Scientist: The target is the endolytic peptidoglycan transglycosylase RlpA from Alphaproteobacteria: MNFKIRMAMLAVATTGLFSITAMEAQAARCGGASWYALTSRTASGERMNPAGLTAAHKTLPLGTKVKVTNQRNGKSLVVRINDRGPFIKGRVLDLSKGAAQRLGFVGAGHTNVCFTPL

The starting minibinder is: QEPFDEDEAYEELKKMSVEERRALAQEKKREARNAEDPSVALLMAGYALMIVSDETGEEPEMTDEEALLFERLRAERGGEYPGLQ

This is the structural model for those sequences.
């Protein structure tokens, strides 16, 4: 990191914006999301609770918490990964119905999200 | 009662090793190809591979077609999944 960047980070300690932006740019975890409200067992063995704040992801360890941002409206929410999927191309996350309600896309059925593991 | 009991399936699969679950999944896929109603065999195979995926950290060992069918079978057992289409 060159001297100008170090100075900007120090001067921006009060804003923190550059560090957050750099982390989000490195995540590269964006794509389509939908929601589901099944009553089956999830991959973790727990029974799905559609009112909970959970999500499915192809490979993140079950139990991982992720911060999800709905790119359409800017809303964010922390959810826990408890299932595998989605398996539809272009889809990166399937949210519980409760999570989709808080993120504001139940009626649309799908949206674009970015997410970062915590 | 439905023919497939998810709780019993999960408990039986949990007793297996990774290698045993992989072998079971392949056996169930072969059974499904010859069955008039493949749904129970495919649900068992899918759950086995999802448990393997959890333990290994790898994507489930399914083709896109197999994975989509597994999700469709789970949805047919009850609930809403508008994005599955």

Colleague: Every structure and binding verdict here comes from prediction rather than measurement.

Scientist: How do the binder replacements Tyr10Asn and Pro82Phe together affect affinity?

Colleague: Predicted affinity decreases. In the starting binder, Tyr10 in helix 1 rests against the target's Arg41 and Gly45, and loop residue Pro82 against its Trp35. The mutant has no reliable modelled pose, so contacts cannot tell us which replacement hurts. The starting design remains the current lead.

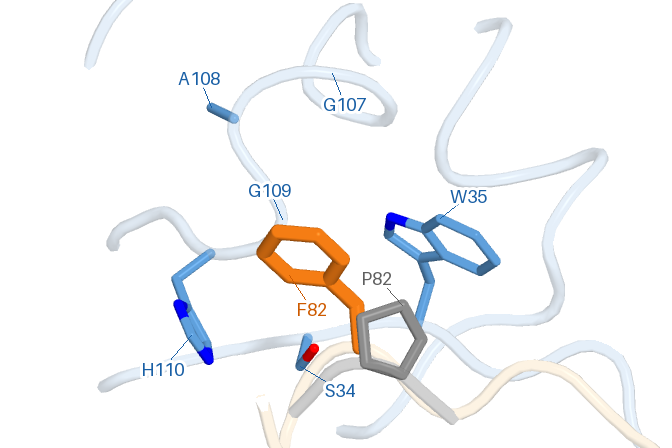
Pro82Phe, with the old side chain gray, the new one orange, and target Ser34, Trp35 and Gly109 among the residues in blue. In every panel, a dashed line is a polar contact in that particular model; the text goes by what most predictions agree on, which may be fewer bonds.

Scientist: Up, down or flat: binding after Glu71Met with Pro82Ala?

Colleague: Up, by prediction, and both carry forward. In helix 4, Glu71 touches target Phe87, whereas Met71 meets target Tyr36. Ala82 keeps proline's contact with target Trp35, adds a backbone hydrogen bond to it, and reaches target Gly109. Removing a charge near aromatic rings could help, as could alanine's backbone NH, but this pair cannot separate them.

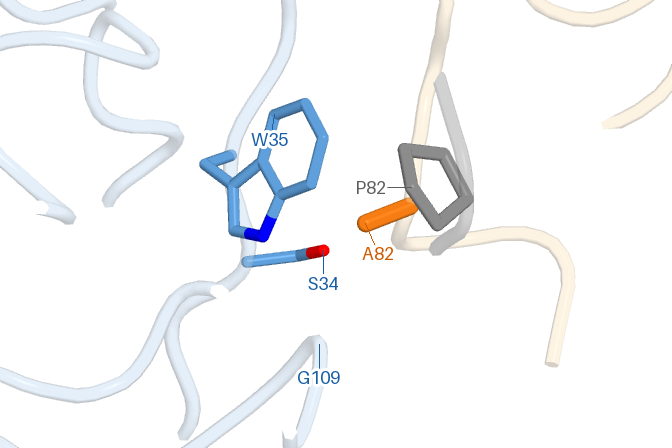
Pro82Ala beside target Ser34, Trp35 and Gly109.

Scientist: I need a binder at least as good as the current lead. Does Ala82Glu clear that bar?

Colleague: No, it is predicted to fall short. Glutamate keeps alanine's contacts with target Trp35 and Gly109, but the binder's neighboring Gly83 loses its hydrogen bond to target Ser34. A longer, charged side chain may sit poorly in this loop.

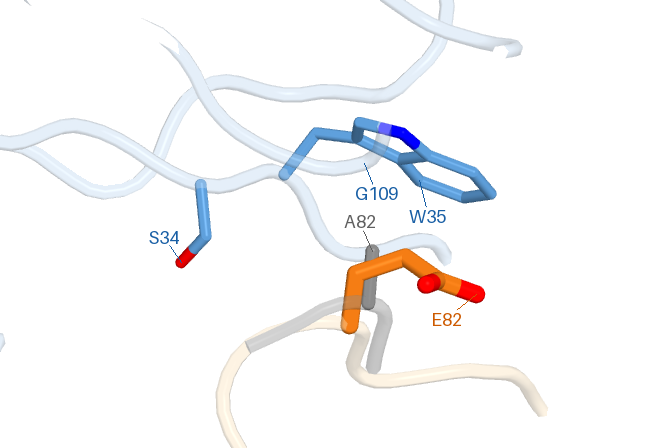
Ala82Glu with target Ser34, Trp35 and Gly109.

Scientist: Is the mutant with Tyr10Asn and Met62Phe a stronger binder or a weaker one?

Colleague: Neither; modelled binding is about equal, so the current lead stays. Asn10 only grazes target Arg41, giving up tyrosine's packing and its hydrogen bonds to the backbone of target Ala43 and Gly45. The binder's loop residue Met62 touches target Phe87, while Phe62 here finds no lasting partner. New hydrogen bonds elsewhere, including binder Ser53 to target Arg84, may compensate.

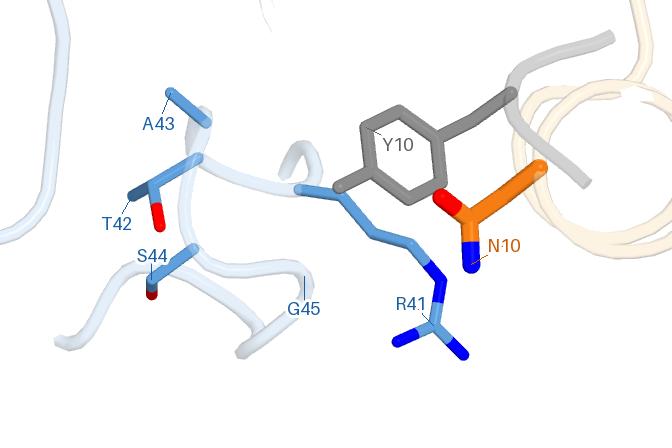
Tyr10Asn alongside the target stretch from Arg41 to Gly45.

Scientist: Give me a call on Met50Phe: keep, cut or indifferent?

Colleague: Keep; predicted binding improves, making this the current lead. Met50 in helix 3 lies against target Ala43 and Phe87, and phenylalanine holds both while also reaching target Arg84. Its broad ring probably fills this patch better, even though binder Asp54 loses its salt bridge to that arginine.

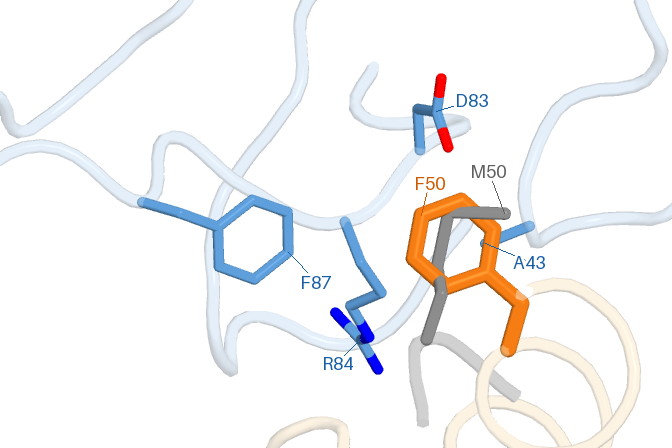
Met50Phe among target Ala43, Asp83, Arg84 and Phe87.

Scientist: What does Asp54Glu do to affinity?

Colleague: Computed affinity decreases. Asp54 in helix 3 touches target Leu62, and glutamate extends to target Ser44 as well. However, binder Phe50 loses contact with target Phe87, so the extra length may disturb more valuable packing nearby.

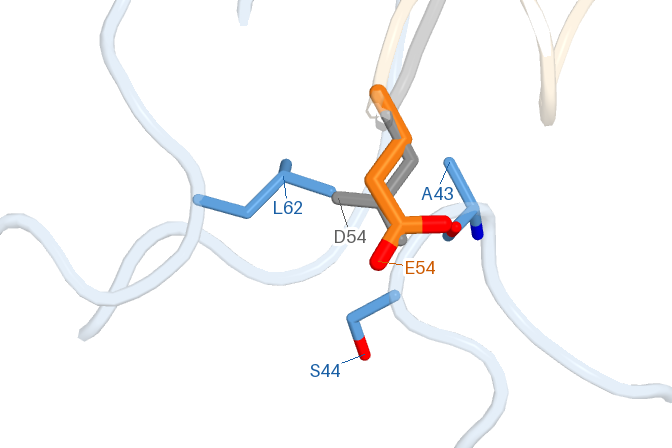
Asp54Glu near target Ala43, Ser44 and Leu62.

Scientist: Does binding go up, go down or stay flat with Met62Phe alone?

Colleague: Up, in the prediction, and it joins the current lead. Met62 has no persistent target contact at this stage, whereas Phe62 settles against target Phe87, plausibly through favorable aromatic packing. Binder Met71 also gains target Ile88. The earlier flat result includes Tyr10Asn and lacks Phe50, and either difference could explain the contrast.

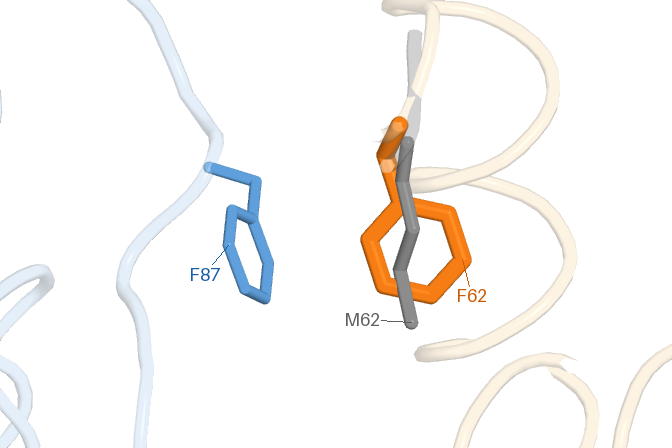
Met62Phe next to target Phe87.

Scientist: Does Glu6Gln with Phe50His at least match the current lead?

Colleague: No, it is predicted to fall far short. In helix 1, neutral Gln6 loses glutamate's salt bridge to target Arg47. His50 touches the same target residues as phenylalanine but is more polar, and binder Ser53 and Pro60 both let go of target Arg84. The lost charge, the more polar ring, or both could be responsible.

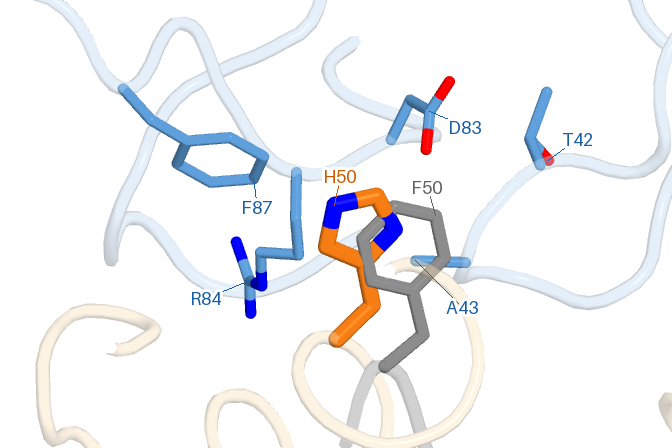
Phe50His with target Ala43, Asp83, Arg84 and Phe87.

Scientist: Which better describes the Ile51Met mutant, stronger or weaker?

Colleague: A stronger binder, as modelled, and it becomes the current lead. Neither side chain at this helix 3 position makes sustained contact with the target. Elsewhere, binder Ala82 gains contact with target Gly109, and binder Tyr10 loses a hydrogen bond to target Ser44. These shifts don't really explain the gain.

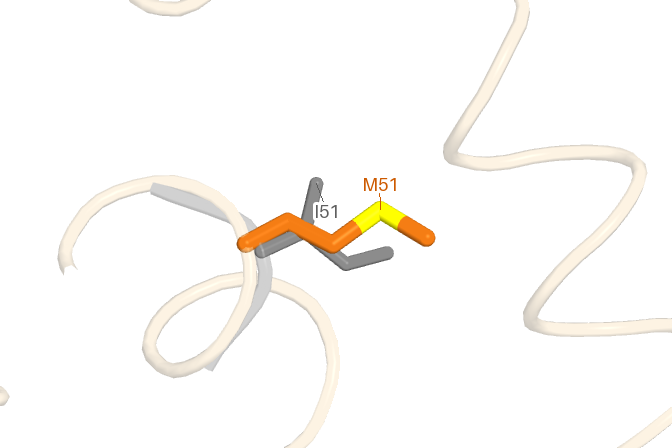
Ile51Met, with no target residue close enough to be drawn.

Scientist: Keep, cut or indifferent on Ser53Glu?

Colleague: Cut; predicted binding worsens sharply. Ser53 in helix 3 nestles against target Arg84 and hydrogen bonds to it. Glutamate might seem a natural partner for arginine, yet it lies against target Phe87 instead, and binder Pro60 loses that arginine too. The site seems to suit a small polar group.

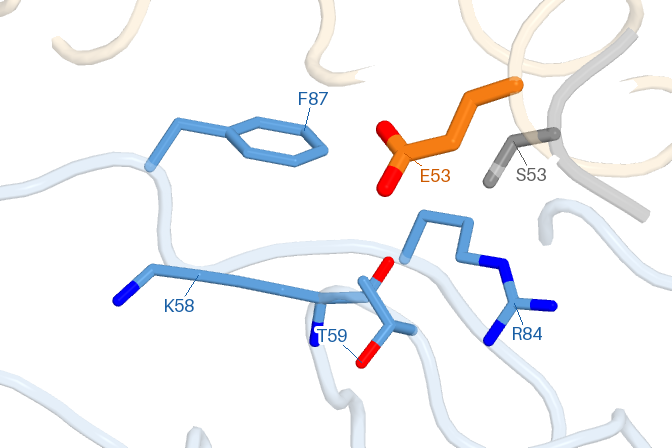
Ser53Glu amid target Lys58, Thr59, Arg84 and Phe87.

Scientist: Evaluate the effect of Gly79Tyr on affinity.

Colleague: Expected affinity drops a great deal. Gly79, in the binder's strand, just brushes target Ala37 and Leu38. Tyrosine presses against target Leu38 and Thr39, but the backbone pairing between binder Gly78 and target Thr39 breaks, and binder Met71 leaves target Phe87 and Ile88. The added bulk probably displaces its neighbors.

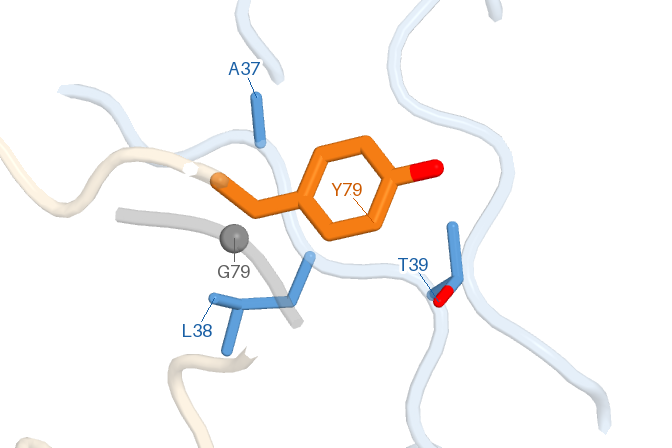
Gly79Tyr along target Ala37, Leu38 and Thr39.

Scientist: Up, down or flat after Arg74Met?

Colleague: Far down, by prediction. From helix 4, Arg74 forms a salt bridge with target Asp83, hydrogen bonds to the backbone of target Arg41 and leans on target Leu38. Methionine's side chain can supply neither polar interaction, which is the likely cause, though the mutant cannot be placed on the target with confidence.

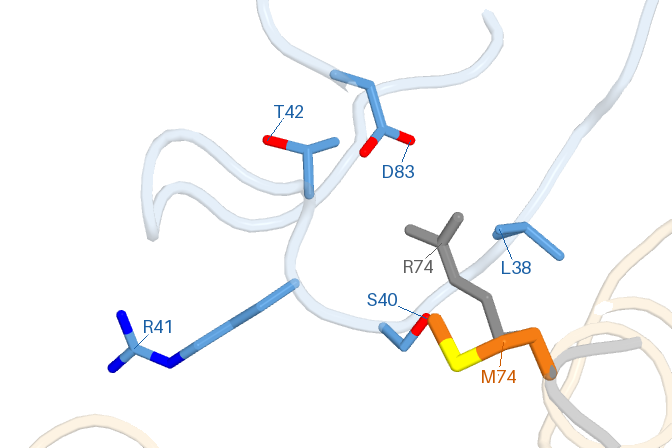
Arg74Met laid onto the earlier design's pose, with target Leu38, Ser40, Arg41 and Asp83.

Scientist: Is Glu6Tyr with Ser53His at least as good as the current lead?

Colleague: No, its computed binding is much weaker. Binder Glu6 pairs with target Arg47, and binder Ser53 bonds to target Arg84. Tyrosine removes the charge and histidine may crowd the serine's site, but without a trustworthy pose or either replacement alone, the blame stays unassigned.

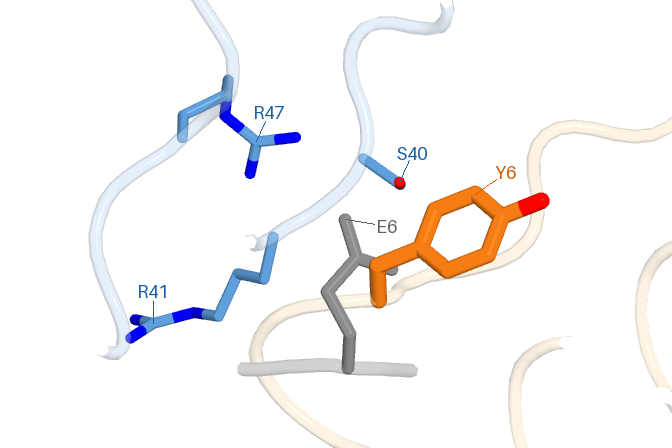
Glu6Tyr beside target Ser40, Arg41 and Arg47.

Scientist: Does Glu80Asp give a stronger binder or a weaker one?

Colleague: A weaker one, in the model. Both residues at this strand position touch target Trp35 and pair with the backbone of target Ala37, so their own contacts don't explain it. The shorter side chain may shift its surroundings, since binder Gly78 loses a hydrogen bond to target Thr39 and binder Tyr81 leaves target Leu38.

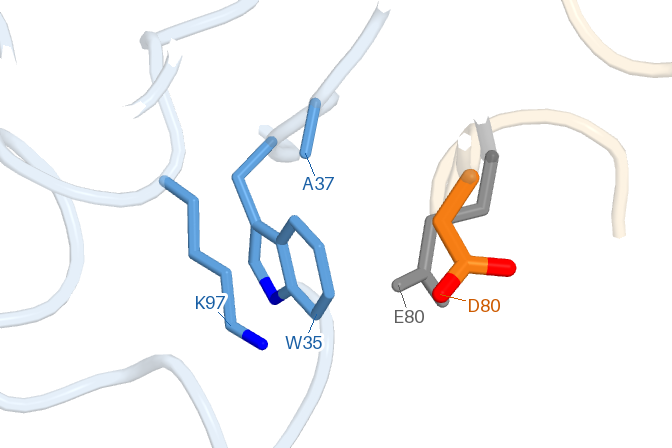
Glu80Asp with target Trp35, Ala37 and Lys97.

Scientist: What is your call on Glu6Tyr with Gly78Tyr?

Colleague: Cut; predicted binding is far worse. Tyr6 still touches target Ser40 but loses the packing with target Arg41 and the salt bridge to target Arg47. In the loop, Tyr78 retains glycine's backbone bonds to target Thr39 and adds contact with target Leu38 and Ser40. The missing salt bridge is a plausible cause, though neither replacement is isolated.

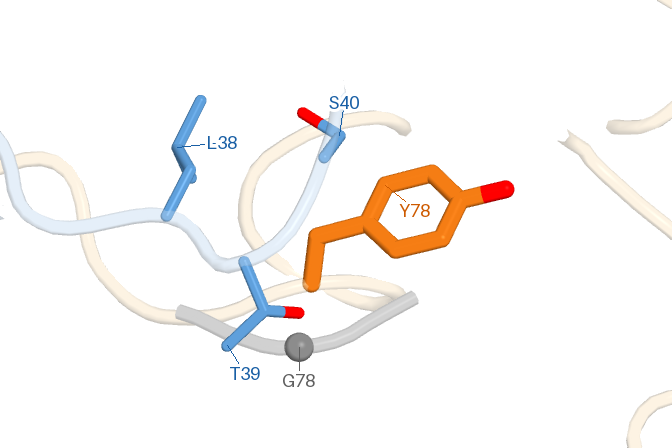
Gly78Tyr near target Leu38, Thr39 and Ser40.

Scientist: How does Ala82Pro affect affinity?

Colleague: There is no discernible predicted effect, so Ala82 stays. Proline still rests on target Trp35, but gives up the backbone hydrogen bond to it and the contact with target Gly109. Those seem dispensable, which points to Glu71Met as the source of the earlier paired gain, although the background now differs. The losses around binder Gly78 and Tyr81 seen with Glu80Asp recur here, so they alone are unlikely to explain that mutant's decline.

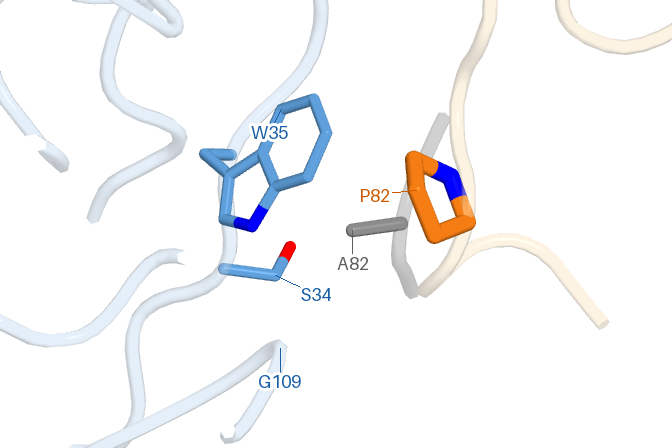
Ala82Pro beside target Ser34, Trp35 and Gly109.

Scientist: Which design is best overall?

Colleague: The one carrying Met50Phe, Ile51Met, Met62Phe, Glu71Met and Pro82Ala. It is predicted to bind far better than the start, with a confidently modelled interface. Its sequence is: QEPFDEDEAYEELKKMSVEERRALAQEKKREARNAEDPSVALLMAGYALFMVSDETGEEPEFTDEEALLFMRLRAERGGEYAGLQ

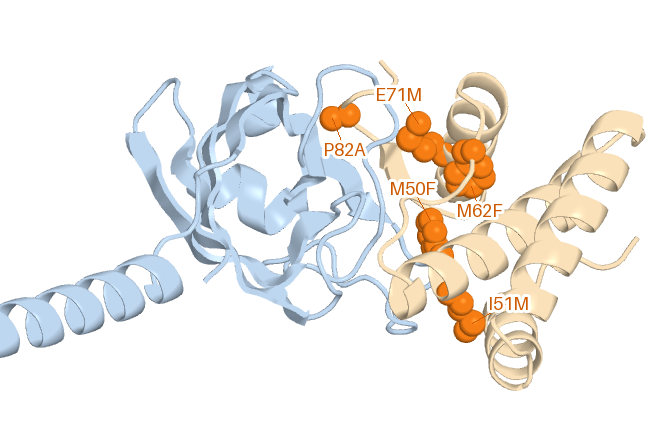
The whole final complex, with the target pale blue, the binder pale orange, and side chains that differ from the start as orange spheres.

Scientist: What does this target want from a binder?

Colleague: The predictions favor hydrophobic packing around target Phe87, supplied by binder Phe50, Phe62 and Met71. They also favor methionine at binder position 51, for unclear reasons. Polar anchors accompany that patch: binder Arg74 for target Asp83, the small binder Ser53 for target Arg84, and probably binder Glu6 for target Arg47, though it is only ever replaced in pairs. Binder Asp7, Tyr10 and Tyr47 gather around target Arg41.

Along the binder's strand and flanking loops, the models favor backbone pairing with target Ala37 and Thr39, with glycine at binder position 79, glutamate at 80, and alanine or proline at 82. They argue against glutamate at 53, 54 or 82, a bulky ring at 79, a shorter acid at 80, and removing the charge at 74. An added contact is no guarantee of better predicted binding, especially when neighboring residues lose theirs.